# Mutational analysis of a nanobody modelled against CbiX

The target was the cobalamin (vitamin B12) biosynthesis protein CbiX from Kyrpidia, possibly a single domain of it. The site comprised a helical surface rich in charged side chains and a neighbouring strand. All structures and binding outcomes described here came from computation, and none was measured.

Target sequence: MAGTAVLLIGHGSQLQTAAEDMYRVMDDLKRSGRWDIVEAAFLEITPPSIPEGIERCINQGAGRVVIVPYFLHLGKHVLRDLPRIIEEAGRRHPGIQIGLGGHLGYDPRLALIVEERAEQALAAMDTAVG

Starting nanobody sequence: QVQLQESGGGLVQAGGSLRLSCAASGNFLSIVIAGWYRQAPGKERELVAGIDFEDDTRYADSVKGRFTISRDNAKNTVYLQMNSLKPEDTAVYYCAVLPLIRGTRGTMLLYWGQGTQVTVSS

Backbone model:
Amino acid sequence: MAGTAVLLIGHGSQLQTAAEDMYRVMDDLKRSGRWDIVEAAFLEITPPSIPEGIERCINQGAGRVVIVPYFLHLGKHVLRDLPRIIEEAGRRHPGIQIGLGGHLGYDPRLALIVEERAEQALAAMDTAVG
Amino acid sequence: QVQLQESGGGLVQAGGSLRLSCAASGNFLSIVIAGWYRQAPGKERELVAGIDFEDDTRYADSVKGRFTISRDNAKNTVYLQMNSLKPEDTAVYYCAVLPLIRGTRGTMLLYWGQGTQVTVSS
Repeated sequence: MAGTAVLLIGHGSQLQTAAEDMYRVMDDLKRSGRWDIVEAAFLEITPPSIPEGIERCINQGAGRVVIVPYFLHLGKHVLRDLPRIIEEAGRRHPGIQIGLGGHLGYDPRLALIVEERAEQALAAMDTAVG
Repeated sequence: QVQLQESGGGLVQAGGSLRLSCAASGNFLSIVIAGWYRQAPGKERELVAGIDFEDDTRYADSVKGRFTISRDNAKNTVYLQMNSLKPEDTAVYYCAVLPLIRGTRGTMLLYWGQGTQVTVSS
């Protein structure tokens, strides 16, 4: 049976370490055992490009590719560019189901993360005073 | 689910006109991007015309000035007006639609129509 791939996408950066957090999330997805294929790709600068990432998923046997933006925000350029990339990939691979999942955006779990980070910083401030 | 219904194809003499329609129905909020593609026997499917959520359009060089893509958001329908048709335009024409899926947090899925034949006789 053809597999389902999750393609995490980042913006890309000249800074070599900028994607480390996304790669950690990708590794967690791989270890979960729920996904046969998990790949990463980038809008610009950092390889692989999103079309290359889709190809990697297909070459590993994916019959379905779900692209998930690893962004808190979707800019206007992303809203224009991602649909065109998906459309072109579908043209090249008409037997493959391709879709875009929602970006990270709002989720109540993000509020918990923000609170945890603020509490850690406040605790450090209290230690420095005392 | 989303379903696409294409119509408007057929046989026409060179120099003639046709209007293709692609009506989208199903559980979605809006169409983010849509396009018309064509495929002649033995050739790869190629872009003919595309339109995005801001009504920005794009066209293959071979059809510029002759074809016009448009949409009616109230009817969730994408149109391709084809004028000054040439035998080289003969192909199966496919609608591609990327809707924003209702009940999700930003999910978009790519759908293809079944195709409609356009045959231009000389």

Residues were numbered sequentially along each chain, without an antibody numbering scheme. In the starting model, the binder's CDR1 and CDR2 faced target Pro83, Arg84 and Glu87, its framework met target Glu87, Gly90 and Arg91, and its CDR3 paired with the target strand at Ile98 and Leu100. All mutations were in the binder, and each mutant was built from and compared with the best design so far.

(1) V32Y+P99V was likely an improvement. In CDR1, Val32 had packed against target Pro83; Tyr32 kept this contact and added a hydrogen bond to the backbone of target Leu79. Binder position 99, in CDR3, made no lasting contact as either proline or valine. The new bond offered a plausible explanation, although an effect of Val99 on loop shape could not be excluded. Both mutations were carried forward.

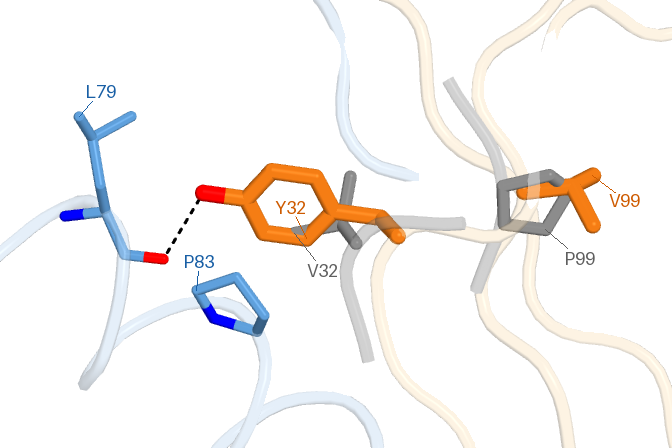
V32Y+P99V near target Leu79 and Pro83, with old side chains in gray, new ones in orange and target residues in blue. The close-ups each come from a single predicted structure, whose polar contacts are dashed; the text follows the consensus of the predictions, so the two can differ.

(2) According to the model, F53M+R105P likely enhanced binding. In CDR2, Phe53 had rested on target Leu79 and Arg80, whereas Met53 touched only Arg80. In CDR3, Arg105 had packed on target Tyr106 and hydrogen-bonded to its backbone, whereas Pro105 merely grazed target Gly102. These reduced contacts did not explain the gain, though proline may have stiffened the loop. Both mutations were retained.

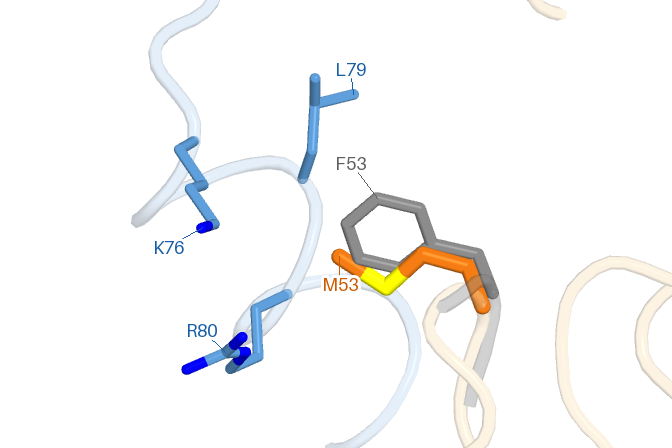
F53M beside target Lys76, Leu79 and Arg80.

(3) With G35E+L98Q in place, predicted engagement of the target was far worse, and no reliable binding arrangement emerged. Binder Gly35 (CDR1) had lain just within reach of target Glu87, and binder Leu98 (CDR3) had packed on target Pro83. An acid beside Glu87 and a polar amide against the proline ring could each have been unfavorable.

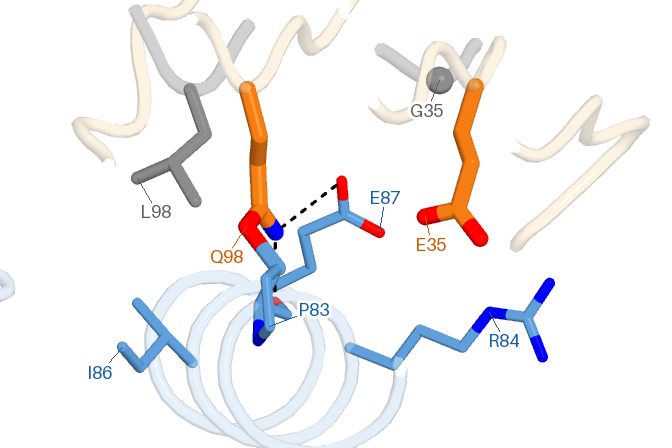
G35E+L98Q with target Pro83, Arg84, Ile86 and Glu87.

(4) G35K+P105Y was likely a large setback. Binder Lys35 formed a salt bridge with target Glu87, while binder Tyr105 packed on target His103 and Gly105 and hydrogen-bonded to the backbone of target Gly102 and Tyr106. However, binder Ile33 and Arg58 lost their contacts with Glu87, and Met53 left target Arg80. The lysine may have displaced existing partners of the glutamate.

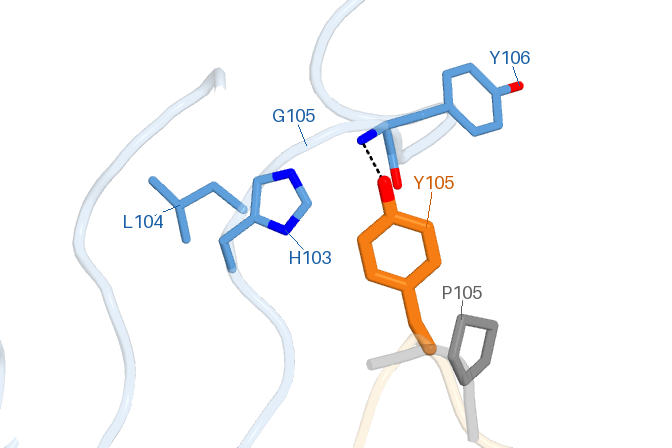
P105Y alongside target His103, Leu104, Gly105 and Tyr106.

(5) The model indicated that Y32W+T107V likely diminished binding. Binder Trp32 preserved the tyrosine's contacts with target Pro83 and the Leu79 backbone, and added packing on Leu79. In CDR3, Val107 only brushed target Leu100 and Gly102, much as the threonine had. The contacts gave no clear reason for the decline.

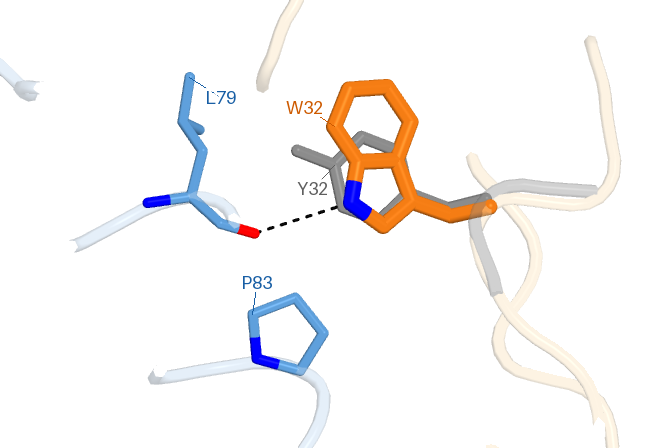
Y32W next to target Leu79 and Pro83.

(6) With Y32F+A34V, the target was predicted to be engaged far less well than by the best design so far. Binder Phe32 still packed on target Pro83 but, lacking a hydroxyl, lost the bond to the Leu79 backbone. Binder position 34 (CDR1) remained marginal to target Glu87, and binder Ile33 and Met53 each lost packing. The missing bond may have mattered, as may the added bulk of Val34.

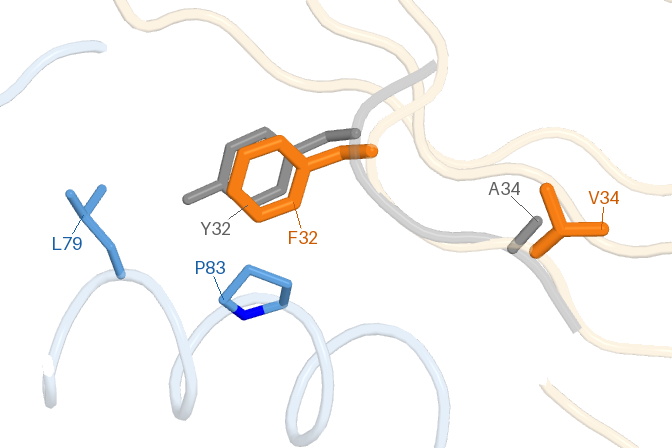
Y32F+A34V in the region of target Leu79 and Pro83.

(7) Y32F+G35R was likely a major setback. Binder Phe32 again lacked the bond to target Leu79. Binder Arg35 gained a salt bridge with target Glu87 but brought positive charge close to target Arg84, and binder Arg45 and Met53 lost packing. Acidic and basic replacements of Gly35 had now both fared badly, suggesting limited room there, although each had accompanied another mutation.

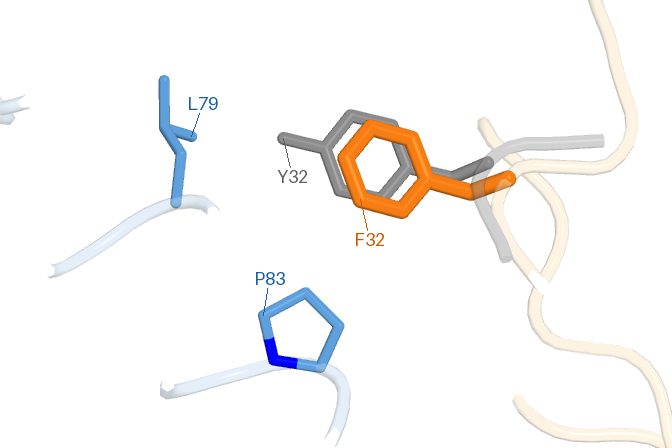
Y32F near target Leu79 and Pro83.

(8) In the model, L98I+L109E likely diminished binding greatly, and the mutant could not be placed on the target with confidence. Both positions lay in CDR3, where Leu98 had packed on target Pro83 and Leu109 had skimmed target Ile98 and Gly99. Altered branching at the former or charge at the latter might have disturbed the loop.

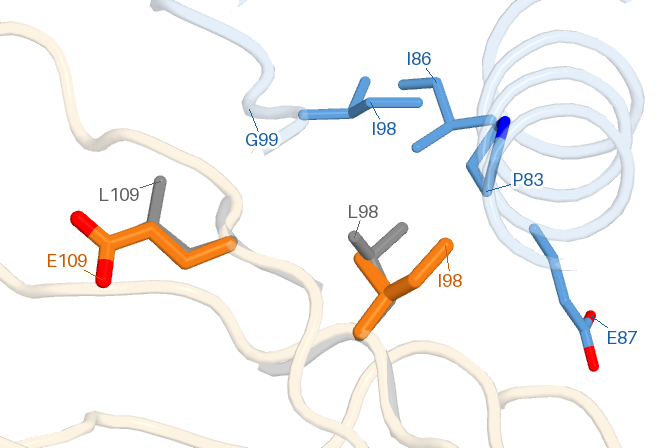
L98I+L109E laid onto the earlier design's pose, with target Pro83, Ile86, Glu87, Ile98 and Gly99.

(9) With Y32G+L110Y in place, predicted engagement was much poorer, and no dependable complex was obtained. Glycine removed the binder side chain that had reached target Leu79 and Pro83. In CDR3, Leu110 had packed on target Ile86 and Glu87 while pairing with the Ile98 backbone, a setting that might not accommodate a tyrosine.

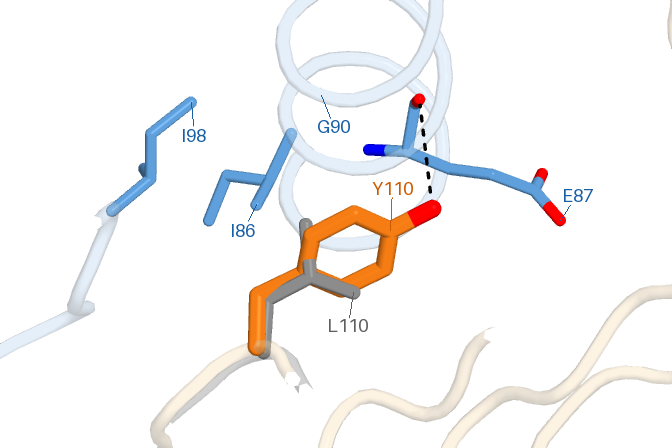
L110Y with target Ile86, Glu87, Gly90 and Ile98.

(10) I33N was likely an improvement. Binder Ile33, in CDR1, had packed on target Pro83 and Glu87; Asn33 kept the proline contact and hydrogen-bonded to the glutamate. Binder Glu44 regained a salt bridge with target Arg91, while binder Tyr37 lost contact with Glu87 and Met53 with Arg80. A small neutral hydrogen-bond donor appeared to suit the carboxylate better than a hydrocarbon did. This mutation was carried forward.

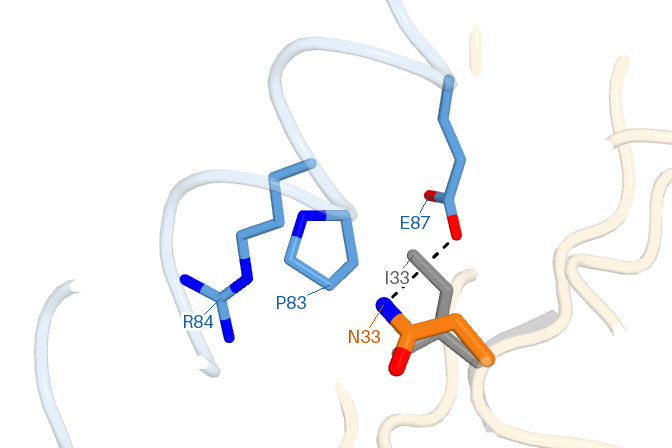
I33N facing target Pro83, Arg84 and Glu87.

(11) The model suggested that Y32L+D52Y likely weakened binding sharply. Binder Leu32 kept none of the tyrosine's contacts. In CDR2, Tyr52 merely packed on target Arg84, with which Asp52 had formed a salt bridge. Binder Arg58 also lost its bridge to target Glu87, and new peripheral packing apparently did not compensate.

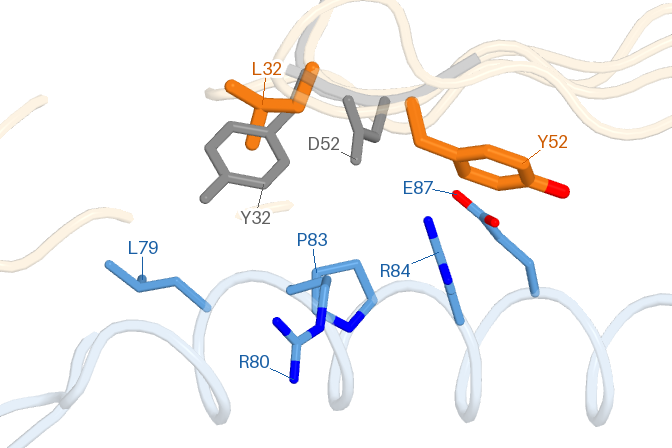
Y32L+D52Y with target Leu79, Arg80, Pro83, Arg84 and Glu87.

(12) With N33D+D52Y, the target was expected to be engaged far less well. Binder Asp33 placed a negative charge beside target Glu87 and lost the asparagine's hydrogen bond and packing, while Tyr52 again lacked the bridge to target Arg84. Binder Asp56 took over that bridge, but Arg58 lost its own to Glu87. Charge repulsion plausibly contributed.

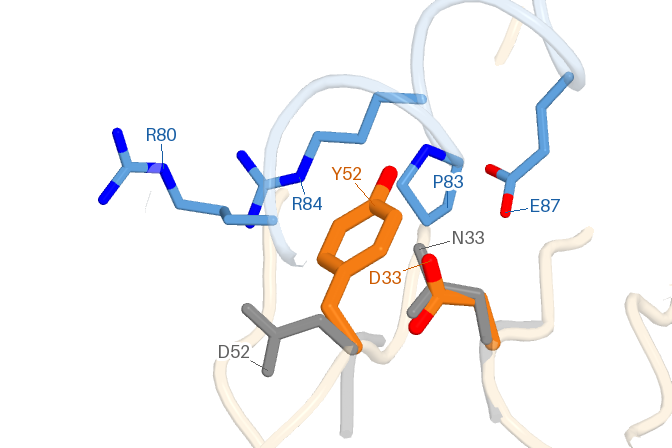
N33D+D52Y with target Arg80, Pro83, Arg84 and Glu87.

(13) N33R+M108S was likely a large setback. Binder Arg33 formed a salt bridge with target Glu87, but lay near the like-charged target Arg84, and the bridge from binder Arg58 disappeared. In CDR3, Ser108 retained the backbone bond to target Leu100 without the methionine's packing. Either change could have been responsible.

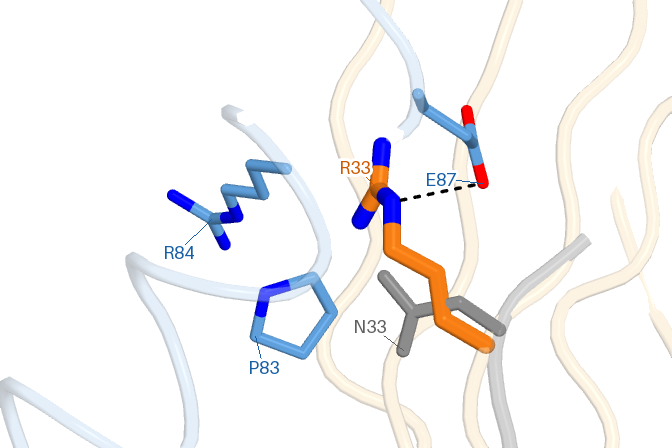
N33R against target Pro83, Arg84 and Glu87.

(14) By the model's account, N33L+L110Q likely reduced binding substantially. Binder Leu33 packed on target Pro83, Arg84 and Glu87 but offered no hydrogen bond. Binder Gln110 hydrogen-bonded to the backbone of target Ile86, yet lost both the packing on Glu87 and the pairing with target Ile98. Loosening of CDR3 from the strand was one possible cause.

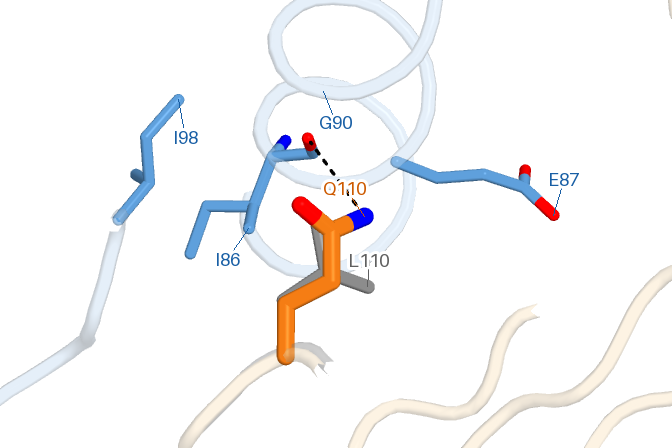
L110Q among target Ile86, Glu87, Gly90 and Ile98.

(15) With N33M+M108L in place, predicted engagement was worse than for the best design so far. Binder Leu108 preserved the contacts with target Leu100 and also reached Pro83. Binder Met33 packed on target Pro83 and Arg84 but lost the bond to Glu87. Binder Tyr37 returned to that glutamate as Arg58 and Leu110 left it, an exchange that may have been unfavorable.

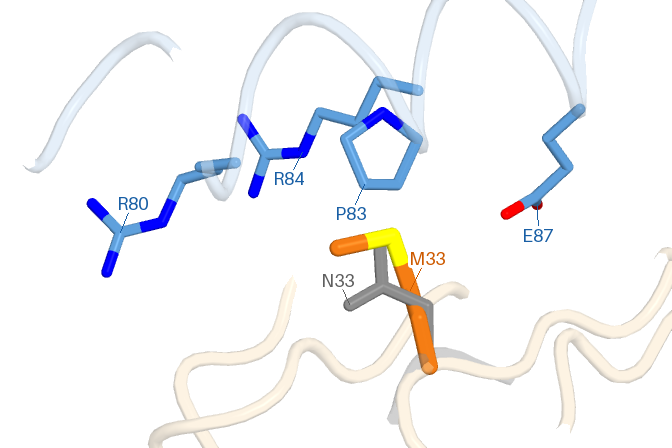
N33M near target Arg80, Pro83, Arg84 and Glu87.

(16) L109F+L110I was likely a severe setback. Binder Phe109 packed on target Gly99, which the leucine had scarcely reached, and Ile110 retained the contacts with target Ile86, Glu87 and Ile98. Only the packing of binder Asn33 on target Pro83 was lost, so the contacts left the size of the decline unexplained.

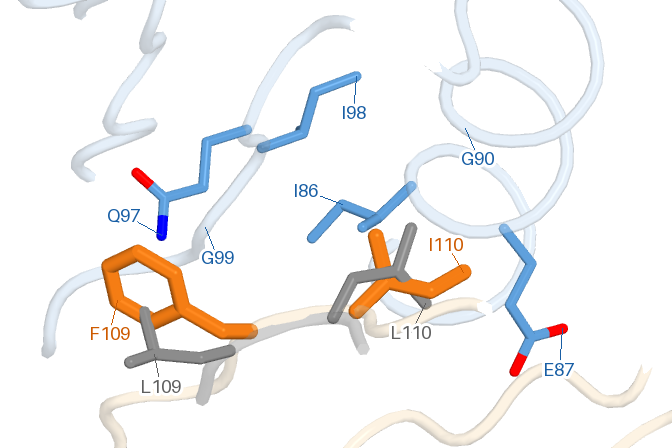
L109F+L110I with target Ile86, Glu87, Gly90, Gln97, Ile98 and Gly99.

(17) According to the model, R58Y likely diminished binding greatly. In CDR2, Tyr58 kept the packing on target Arg84 and removed a like-charge pairing with it, but replaced the salt bridge to target Glu87 with a hydrogen bond. Binder Gly106 gained a backbone bond to target Gly102. Since this mutation stood alone, the charged interaction appeared to outweigh both benefits.

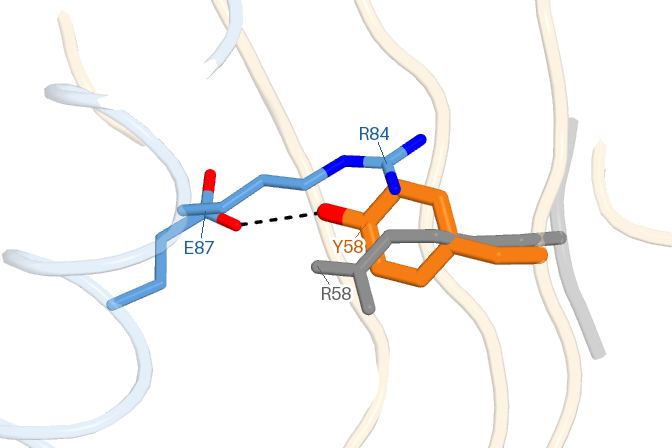
R58Y beside target Arg84 and Glu87.

The best design overall was mutant 10, carrying V32Y+I33N+F53M+P99V+R105P. Its interface was modelled with confidence, and its predicted binding was far better than that of the starting nanobody.

Final sequence: QVQLQESGGGLVQAGGSLRLSCAASGNFLSIYNAGWYRQAPGKERELVAGIDMEDDTRYADSVKGRFTISRDNAKNTVYLQMNSLKPEDTAVYYCAVLVLIRGTPGTMLLYWGQGTQVTVSS

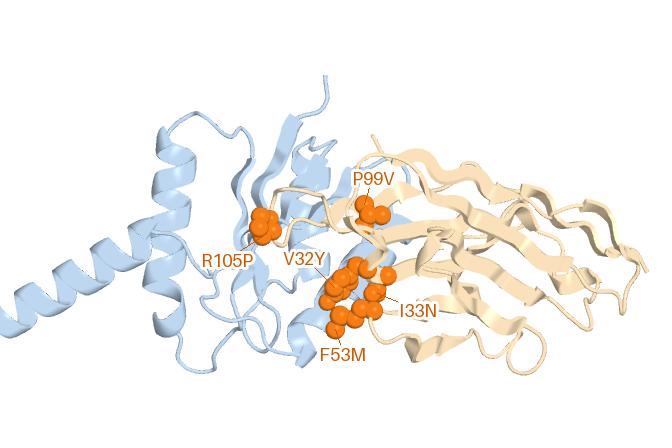
The final complex, with the target in pale blue, the binder in pale orange and side chains differing from the start as orange spheres.

Overall, the predictions favored specific polar partners along the target's helical surface. Target Glu87 was best served by a small neutral donor, binder Asn33, and a positive charge, binder Arg58; these preferences had the most direct support, from single mutations. Binder Tyr32 supplied a ring for target Pro83 and a donor for the Leu79 backbone. Acidic binder residues met the target's basic ones, with Asp52 at Arg84, Glu44 at Arg91, and Glu54 at Lys76 and Arg80. Binder Tyr37, Arg45 and Trp112, never varied, packed around target Arg91.

In CDR3, the favored design kept aliphatic side chains, with Leu98 on target Pro83, Met108 on target Leu100 and Leu110 on target Ile86, the latter two also pairing with the target strand through their backbones. The predictions disfavored mutants with large charged residues at binder position 35, charged or hydrophobic residues at 33, tyrosine at 52 or 58, or replacements for Tyr32 and the leucines at 98, 109 and 110, although most of these changes were tested only in pairs.